The target was bacterial holo-[acyl-carrier-protein] synthase, with the sequence: MSSNKIIGIGVDIESIQRFRDKPFAGNENFYKRIFTPLEIEYCLSKNDPYPNFTARFCAKEAIKKAIPQDLFIGWKDAEIRNDKTGKPFVHFLTSHKKNHPTFKDYVVHISLSHDKTQAIAFVVVQKD

The starting design was a 72-residue minibinder: QTIKEKIIEKGLRKIAEALAERGGKKLKAAQKNGKSEKEIVDLAKEILKEMKRQMLAEIKKAEEESEASSSS

Here is the predicted structure of the unmutated complex.
């Protein structure tokens, strides 16, 4: 087996108000550029979707910061999901576009949190 | 977003970045010291848990101070 290697650590924090000021209704195209259909469905299932949207945005930004600068990653290439216990995890989507990198060997350890006004994500990225 | 809110967010971001830098150094040191794959993964999970706990406390403090300042 190849050796396990920590690639990097990343963090991002964002004001939830930024997403409240640009709500999903009336801004669907904006949200669809950042979030996958599964992520949108999950966030909208909540009474207040904007903490979860903001935390997922933070997660995507934290991943970008944790990986090498010369690797391109789009927001929708990393999909934030929840397991049966509600714990968040990252699923990398297979790109159908030419010249997009694959992240098959990448494992992300993620921590998400939010309170009234801020959401934050921390990630550790490893290559298996 | 007001100027006061931007200053608070910038302060929280600095704290978060400092925690991430310290966590990264711990992980790098563990790799250099020959820790096993399992030990490094376990350390990463513990670092993330502690950073979450610390940052949530910092966010709550900032929110409480902002509310107190507005009501006084």
């Amino acid at each position: 087996m190849s050796s396990n290697k920590i690639i990097g650590i990343g963090v991002d924090i964002e004001s939830i108000q930024r997403f409240r000021d640009k709500p999903f209704a009336g801004n669907e195209n904006f949200y669809k550029r950042i979030f996958t259909p599964l992520e949108i469905e999950y966030c909208l299932s909540k009474n207040d979707p904007y903490p979860n949207f903001t935390a997922r945005f933070c997660a995507k930004e934290a991943i970008k910061k944790a990986i090498p600068q010369d690797l391109f990653i789009g927001w929708k290439d990393a999909e934030i999901r929840n397991d049966k216990t509600g714990k968040p995890f990252v699923h990398f989507l297979t790109s159908h576009k030419k010249n997009h990198p694959t992240f098959k060997d990448y494992v992300v350890h993620i921590s998400l949190s939010h309170d009234k006004t801020q959401a934050i994500a921390f990630v550790v990225v490893q290559k298996d | 977003q007001t100027i006061k809110e931007k200053i608070i967010e910038k302060g929280l971001r600095k704290i978060a970045e400092a925690l991430a830098e310290r966590g990264g150094k711990k992980l790098k040191a563990a790799q250099k010291n020959g820790k096993s794959e399992k030990e490094i993964v376990d350390l990463a999970k513990e670092i993330l848990k502690e950073m979450k706990r610390q940052m949530l406390a910092e966010i709550k403090k900032a929110e409480e101070e902002s509310e107190a300042s507005s009501s006084s």

All structures and changes in binding were predicted by computation, and none was confirmed by measurement.

The first variant changed binder arginine 13 to lysine, glutamine 31 to arginine and glutamate 37 to proline. Arg13 had formed a salt bridge with target Asp12, while Gln31 and Glu37 had hydrogen-bonded to the target's Ile6 backbone and Asn4, respectively. Much weaker binding was computed, with no reliable pose, and the starting design was kept. Lysine may have lacked arginine's reach, or proline may have disturbed the second helix.

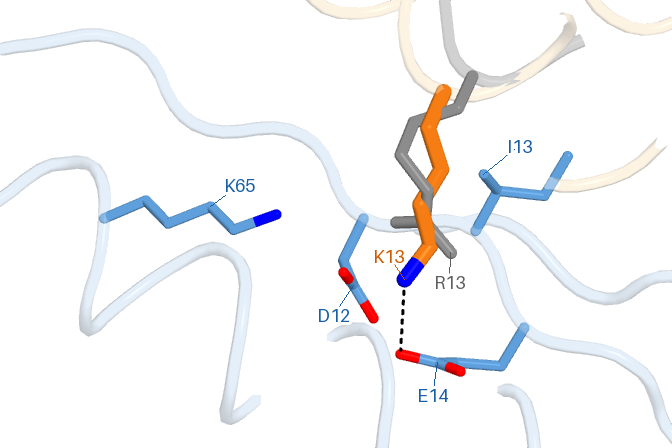
Arginine 13 to lysine near target Asp12, Ile13 and Lys65, with the old side chain gray, the new one orange and target residues blue. The close-ups each come from a single predicted structure, whose polar contacts are dashed; only those that persist from model to model count as bonds in the text.

The next variant changed glutamate 37 to tyrosine, valine 41 to threonine and isoleucine 59 to methionine. On the target, the glutamate had bonded to Asn4, the valine had grazed His109 and Gln126, and the isoleucine had rested on Ile13 and Gln118. These swaps were predicted to make a stronger binder, and all were carried forward. Tyrosine lay across target Asn4, Gln126 and Asp128, threonine hydrogen-bonded to Gln126, and methionine met His114, Asp115 and Gln118. The broad ring and threonine's hydroxyl plausibly suited this polar patch, though no mutation was tested alone.

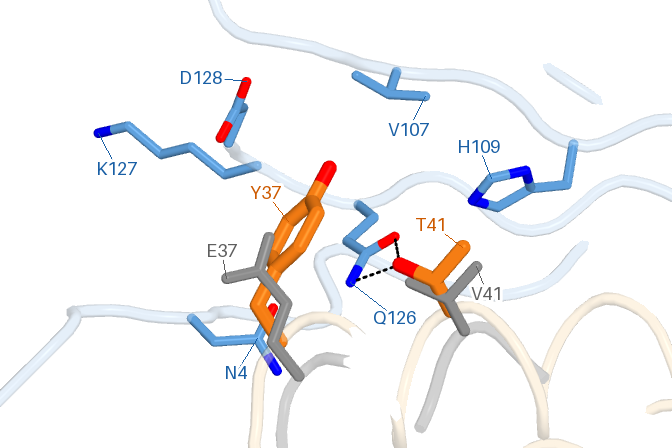
Glutamate 37 to tyrosine and valine 41 to threonine near target Asn4, His109, Gln126 and Asp128.

Tyrosine 37 to lysine came with leucine 48 to phenylalanine and glutamate 63 to glutamine. The tyrosine had covered the polar patch, the leucine had sat on target strand residues His109, Ile110 and Phe122 to Val124, and the glutamate had paired with target Lys116. The variant was expected to fall far short of the best design so far. Lysine bridged to target Asp128 and phenylalanine additionally reached Ser111, but glutamine held nothing steadily. The lost tyrosine packing or glutamate pairing may have outweighed the gains.

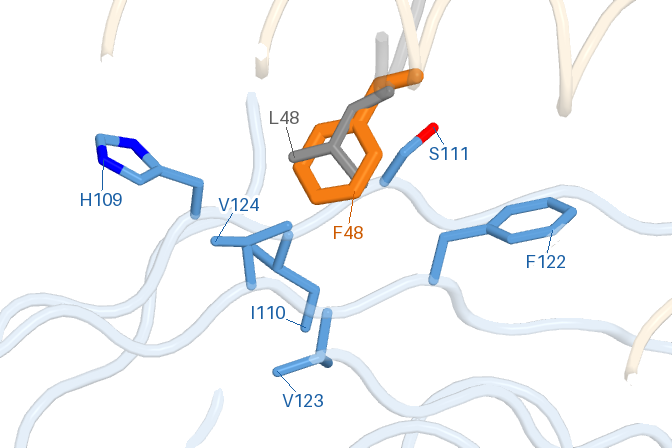
Leucine 48 to phenylalanine against target His109 to Ser111 and Phe122 to Val124.

Arginine 13 to isoleucine, glutamine 31 to lysine and threonine 41 to asparagine replaced the respective partners of target Asp12, Ile6 and Gln126. Computation gave far weaker binding and no dependable complex. Disturbing three polar contacts at once was a likely cause, and isoleucine could offer no salt bridge.

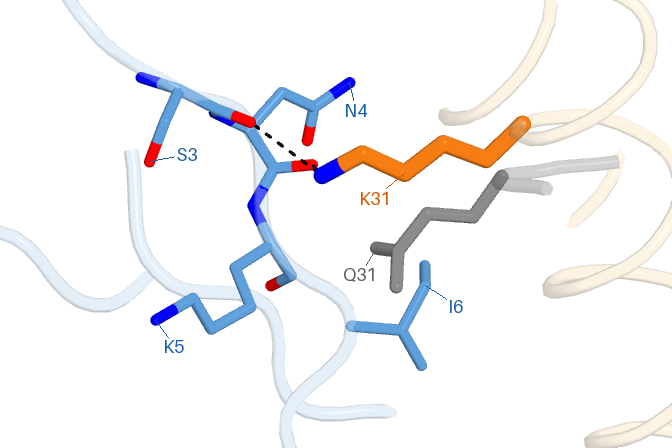
Glutamine 31 to lysine beside target Ser3 to Ile6.

Another variant changed glutamate 17 to tryptophan, threonine 41 to glutamine and methionine 59 to aspartate. The glutamate had only brushed target Val11, the threonine had bonded to Gln126, and the methionine had lain against His114, Asp115 and Gln118. The substitutions were predicted to leave a much weaker binder, whose placement was uncertain. Repulsion between the new aspartate and target Asp115 may have contributed.

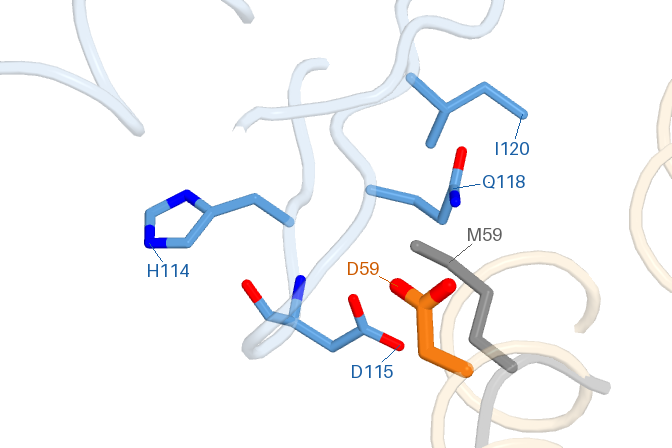
Methionine 59 to aspartate, overlaid on the earlier pose, near target His114, Asp115 and Gln118.

Glutamate 5 to leucine, isoleucine 40 to alanine and lysine 45 to phenylalanine followed. The glutamate had lacked a steady partner, the isoleucine had packed against target Ile6, and the lysine had skimmed target His109. This variant was expected to trail the best design so far by a wide margin, and had no trustworthy pose. Alanine may have been too short to cover target Ile6.

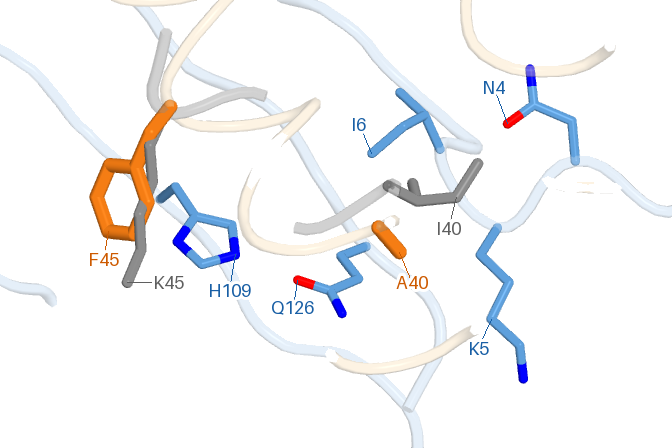
Isoleucine 40 to alanine and lysine 45 to phenylalanine near target Ile6, His109 and Gln126.

Glutamine 31 to phenylalanine was combined with alanine 44 to methionine and leucine 56 to methionine. The glutamine had bonded to the backbone of target Ile6, while the alanine and leucine had touched target Val124 and Ser113. Computed binding was far weaker, with no clear docking. Phenylalanine could not supply that hydrogen bond, and methionine may have overfilled alanine's space.

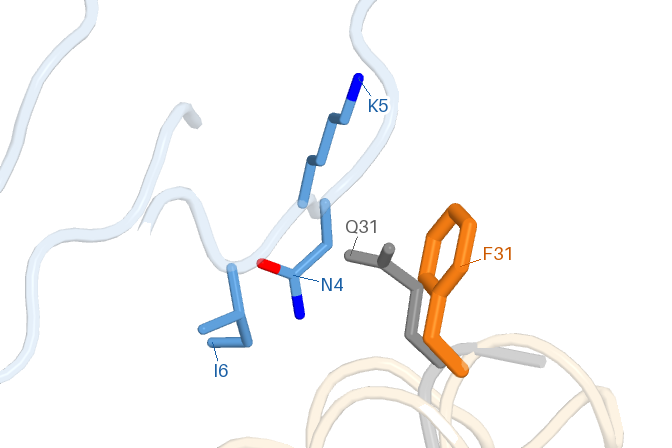
Glutamine 31 to phenylalanine beside target Asn4, Lys5 and Ile6.

In the binder's second helix, alanine 44 to leucine, methionine 55 to glutamine and glutamate 63 to isoleucine came next. The alanine had faced target Val124, the methionine Ile120 and Phe122, and the glutamate Lys116. The exchanges were predicted to yield a far weaker binder that could not be placed reliably. Crowding at binder position 44 was again possible, as was a penalty for setting an amide against hydrophobic residues.

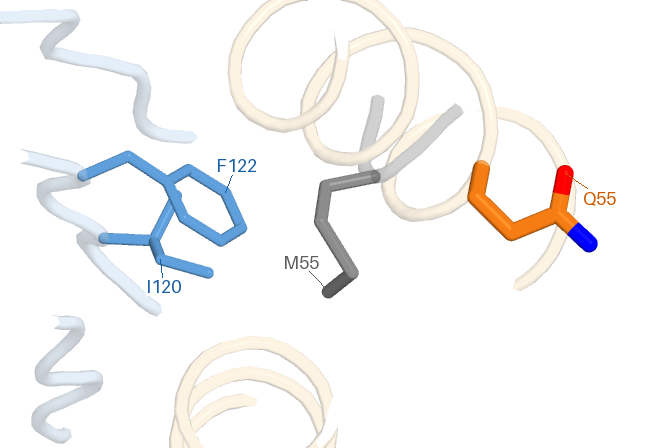
Methionine 55 to glutamine, overlaid on the earlier pose, near target Ile120 and Phe122.

Arginine 13 to tyrosine, alanine 20 to valine and tyrosine 37 to arginine altered the residues facing target Asp12, Val11 and the patch around Gln126, respectively. The variant was expected to bind far less well than the best design so far. The new tyrosine kept a hydrogen bond to the target's Ile13 backbone, valine touched Ile9, Val11 and Phe122, and the new arginine paired with Asp128. These contacts apparently could not make up for the Asp12 salt bridge and the ring at binder position 37.

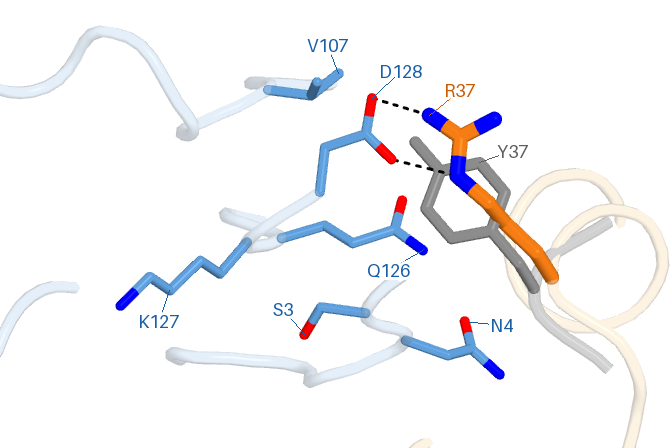
Tyrosine 37 to arginine near target Asn4, Gln126 and Asp128.

Alanine 16 to methionine was joined by glycine 24 to leucine and isoleucine 40 to leucine. The alanine had touched target Val11 and Phe122, the glycine had scarcely reached Ile9, and the isoleucine had rested on Ile6. Tighter binding was computed, and this became the best design so far. Methionine spread over target Val11, Asp12, Ile13, Ile120 and Phe122. Binder Leu24 covered target Gly8 and Ile9, and binder Leu40 stayed on target Ile6. The larger nonpolar side chains probably filled spare room between the first helix and the target's strands, although their separate shares were unknown.

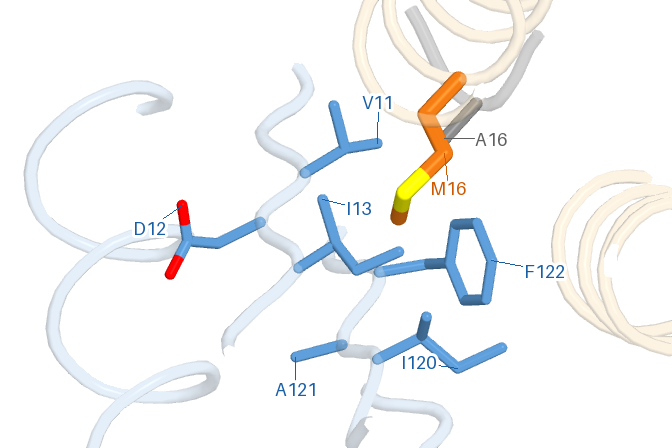
Alanine 16 to methionine among target Val11, Ile13, Ile120 and Phe122.

On that new background came glutamate 9 to arginine, alanine 20 to glycine and leucine 48 to arginine. The glutamate had sat near the like charge of target Glu14, the alanine on Ile9 and Val11, and the leucine on the strands around Phe122. The swaps were predicted to leave a much weaker binder with no settled pose. Burying a charge in leucine's place was probably costly, and glycine may have loosened the first helix.

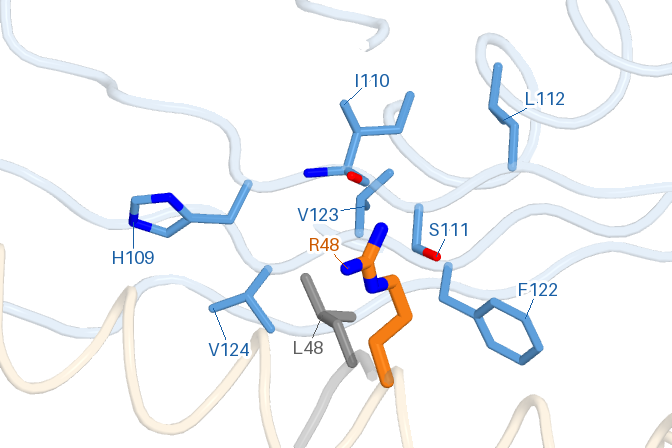
Leucine 48 to arginine, overlaid on the earlier pose, near target His109, Ile110, Phe122 and Val124.

Glutamate 9 to arginine was tried again, with glutamine 31 to methionine and leucine 56 to isoleucine. The old residues had neighbored target Glu14, bonded to the Ile6 backbone and touched Ser113, respectively. The variant was expected to fall far below the best design so far. Arginine hydrogen-bonded to target Gln118, but isoleucine hardly reached Ser113, and neither binder Met31 nor Lys28 bonded to the target's Ile6 backbone. Losing those bonds may have outweighed any relief from charge repulsion.

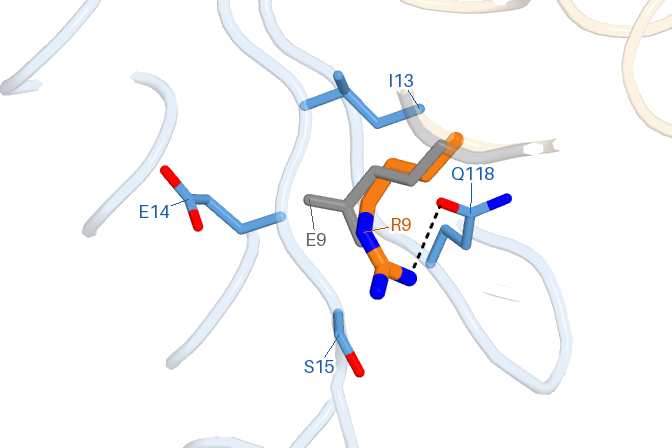
Glutamate 9 to arginine near target Ile13, Glu14, Ser15 and Gln118.

Arginine 13 to leucine, alanine 20 to phenylalanine and leucine 40 to tyrosine were introduced together. The arginine had paired with target Asp12, the alanine had met Ile9 and Val11, and the leucine Ile6. Far weaker binding was computed, without a credible complex. The salt bridge was no longer possible, and the rings may have been too bulky.

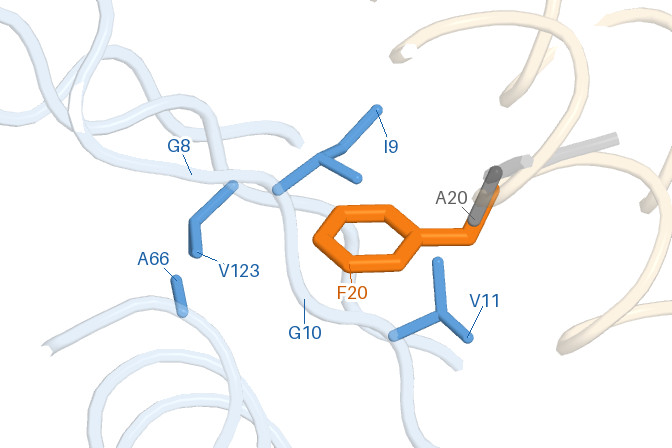
Alanine 20 to phenylalanine, overlaid on the earlier pose, near target Gly8 to Val11.

The next mutations were lysine 28 to isoleucine, alanine 29 to serine and lysine 52 to glutamate. The lysines had bonded to the target backbone at Ile6 and Leu112, and the alanine had made no lasting contact. The result was predicted to be about as good a binder, and was not carried forward. Isoleucine leaned on target Ile6, glutamate hydrogen-bonded to Ser111 while still touching Ser113 and Phe122, and serine remained free. New contacts seemingly balanced the old.

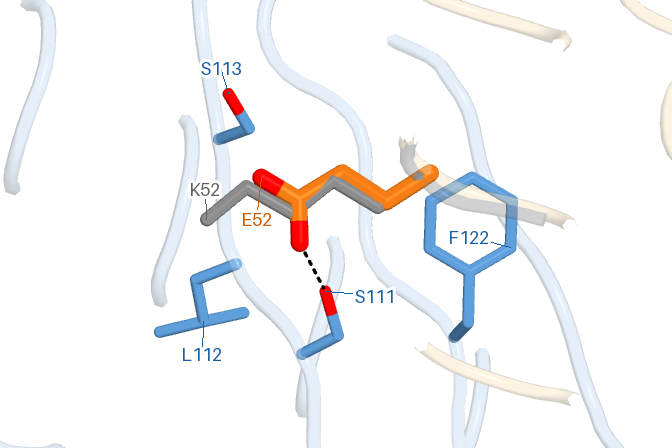
Lysine 52 to glutamate near target Ser111, Leu112, Ser113 and Phe122.

Lysine 28 to phenylalanine, methionine 55 to glutamate and leucine 56 to alanine replaced the respective partners of target Ile6, Phe122 and Ser113. The variant was expected to lag far behind the best design so far, and its pose was unresolved. As with glutamine earlier, a polar group at binder position 55 probably suited target Phe122 poorly.

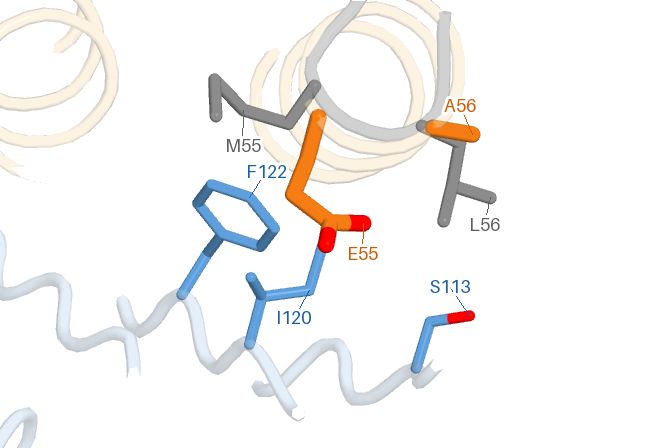
Methionine 55 to glutamate and leucine 56 to alanine, overlaid on the earlier pose, near target Ser113, Ile120 and Phe122.

Methionine 16 to lysine accompanied glutamine 31 to glutamate and tyrosine 37 to lysine. The methionine had spanned the target's strands, the glutamine had bonded to target Ile6, and the tyrosine had covered the Gln126 patch. Computed binding was much weaker. Binder Lys16 lost target Ile120 and Phe122 and sat near the like charge of target Lys65, while binder Arg13 lost its salt bridge. Charge at this largely hydrophobic site likely hurt, despite a new pairing of binder Lys37 with target Asp128.

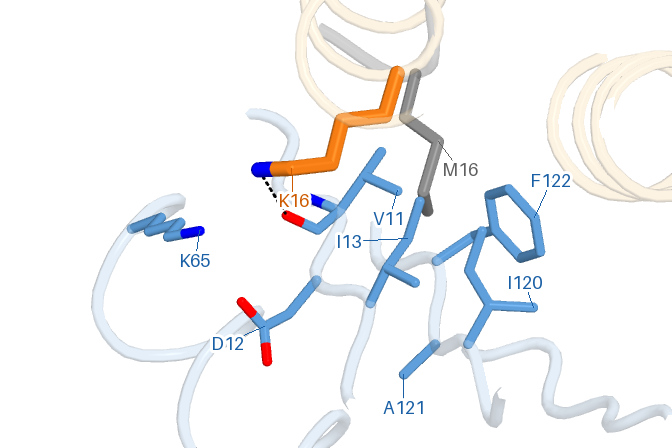
Methionine 16 to lysine near target Val11, Asp12, Lys65 and Phe122.

Methionine 16 to histidine was tested with tyrosine 37 to phenylalanine and leucine 48 to lysine. The methionine and leucine had both packed around target Phe122, and the tyrosine against Asn4, Gln126 and Asp128. The replacements were predicted to leave a far weaker binder with no reliable placement. Polar side chains at two hydrophobic sites were the likeliest explanation.

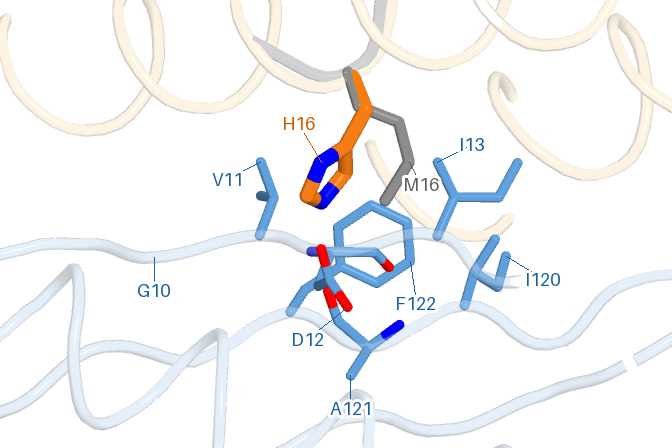
Methionine 16 to histidine, overlaid on the earlier pose, near target Val11, Ile13, Ile120 and Phe122.

The best design overall carried Met16, Leu24, Tyr37, Leu40, Thr41 and Met59, and was predicted to bind far better than the start. Its sequence was: QTIKEKIIEKGLRKIMEALAERGLKKLKAAQKNGKSYKELTDLAKEILKEMKRQMLAEMKKAEEESEASSSS

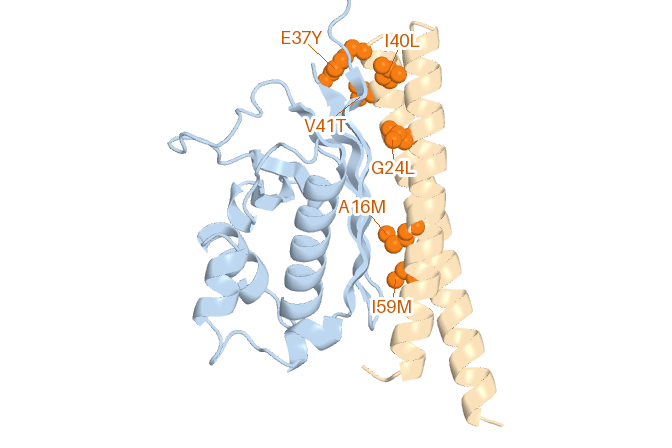
The final complex, with the target pale blue, the binder pale orange and side chains that differed from the start as orange spheres.

The predictions favored nonpolar cover for the target's strands around Ile9, Val11, Ile13, Ile120, Phe122 and Val124, supplied by methionine at binder positions 16, 51 and 55, leucine at 24 and 48, and small alanines at 20 and 44. Around this core, they favored binder Arg13 paired with target Asp12, binder Gln31 and Leu40 against target Ile6, binder Tyr37 and Thr41 at target Gln126, and uncharged binder Met59 beside target Asp115. They disfavored polar or charged residues at binder positions 16, 48 and 55, added bulk at 20 and 44, and replacement of Arg13, Gln31 or Tyr37. Because mutations always came in threes, each preference for a single position remained an inference.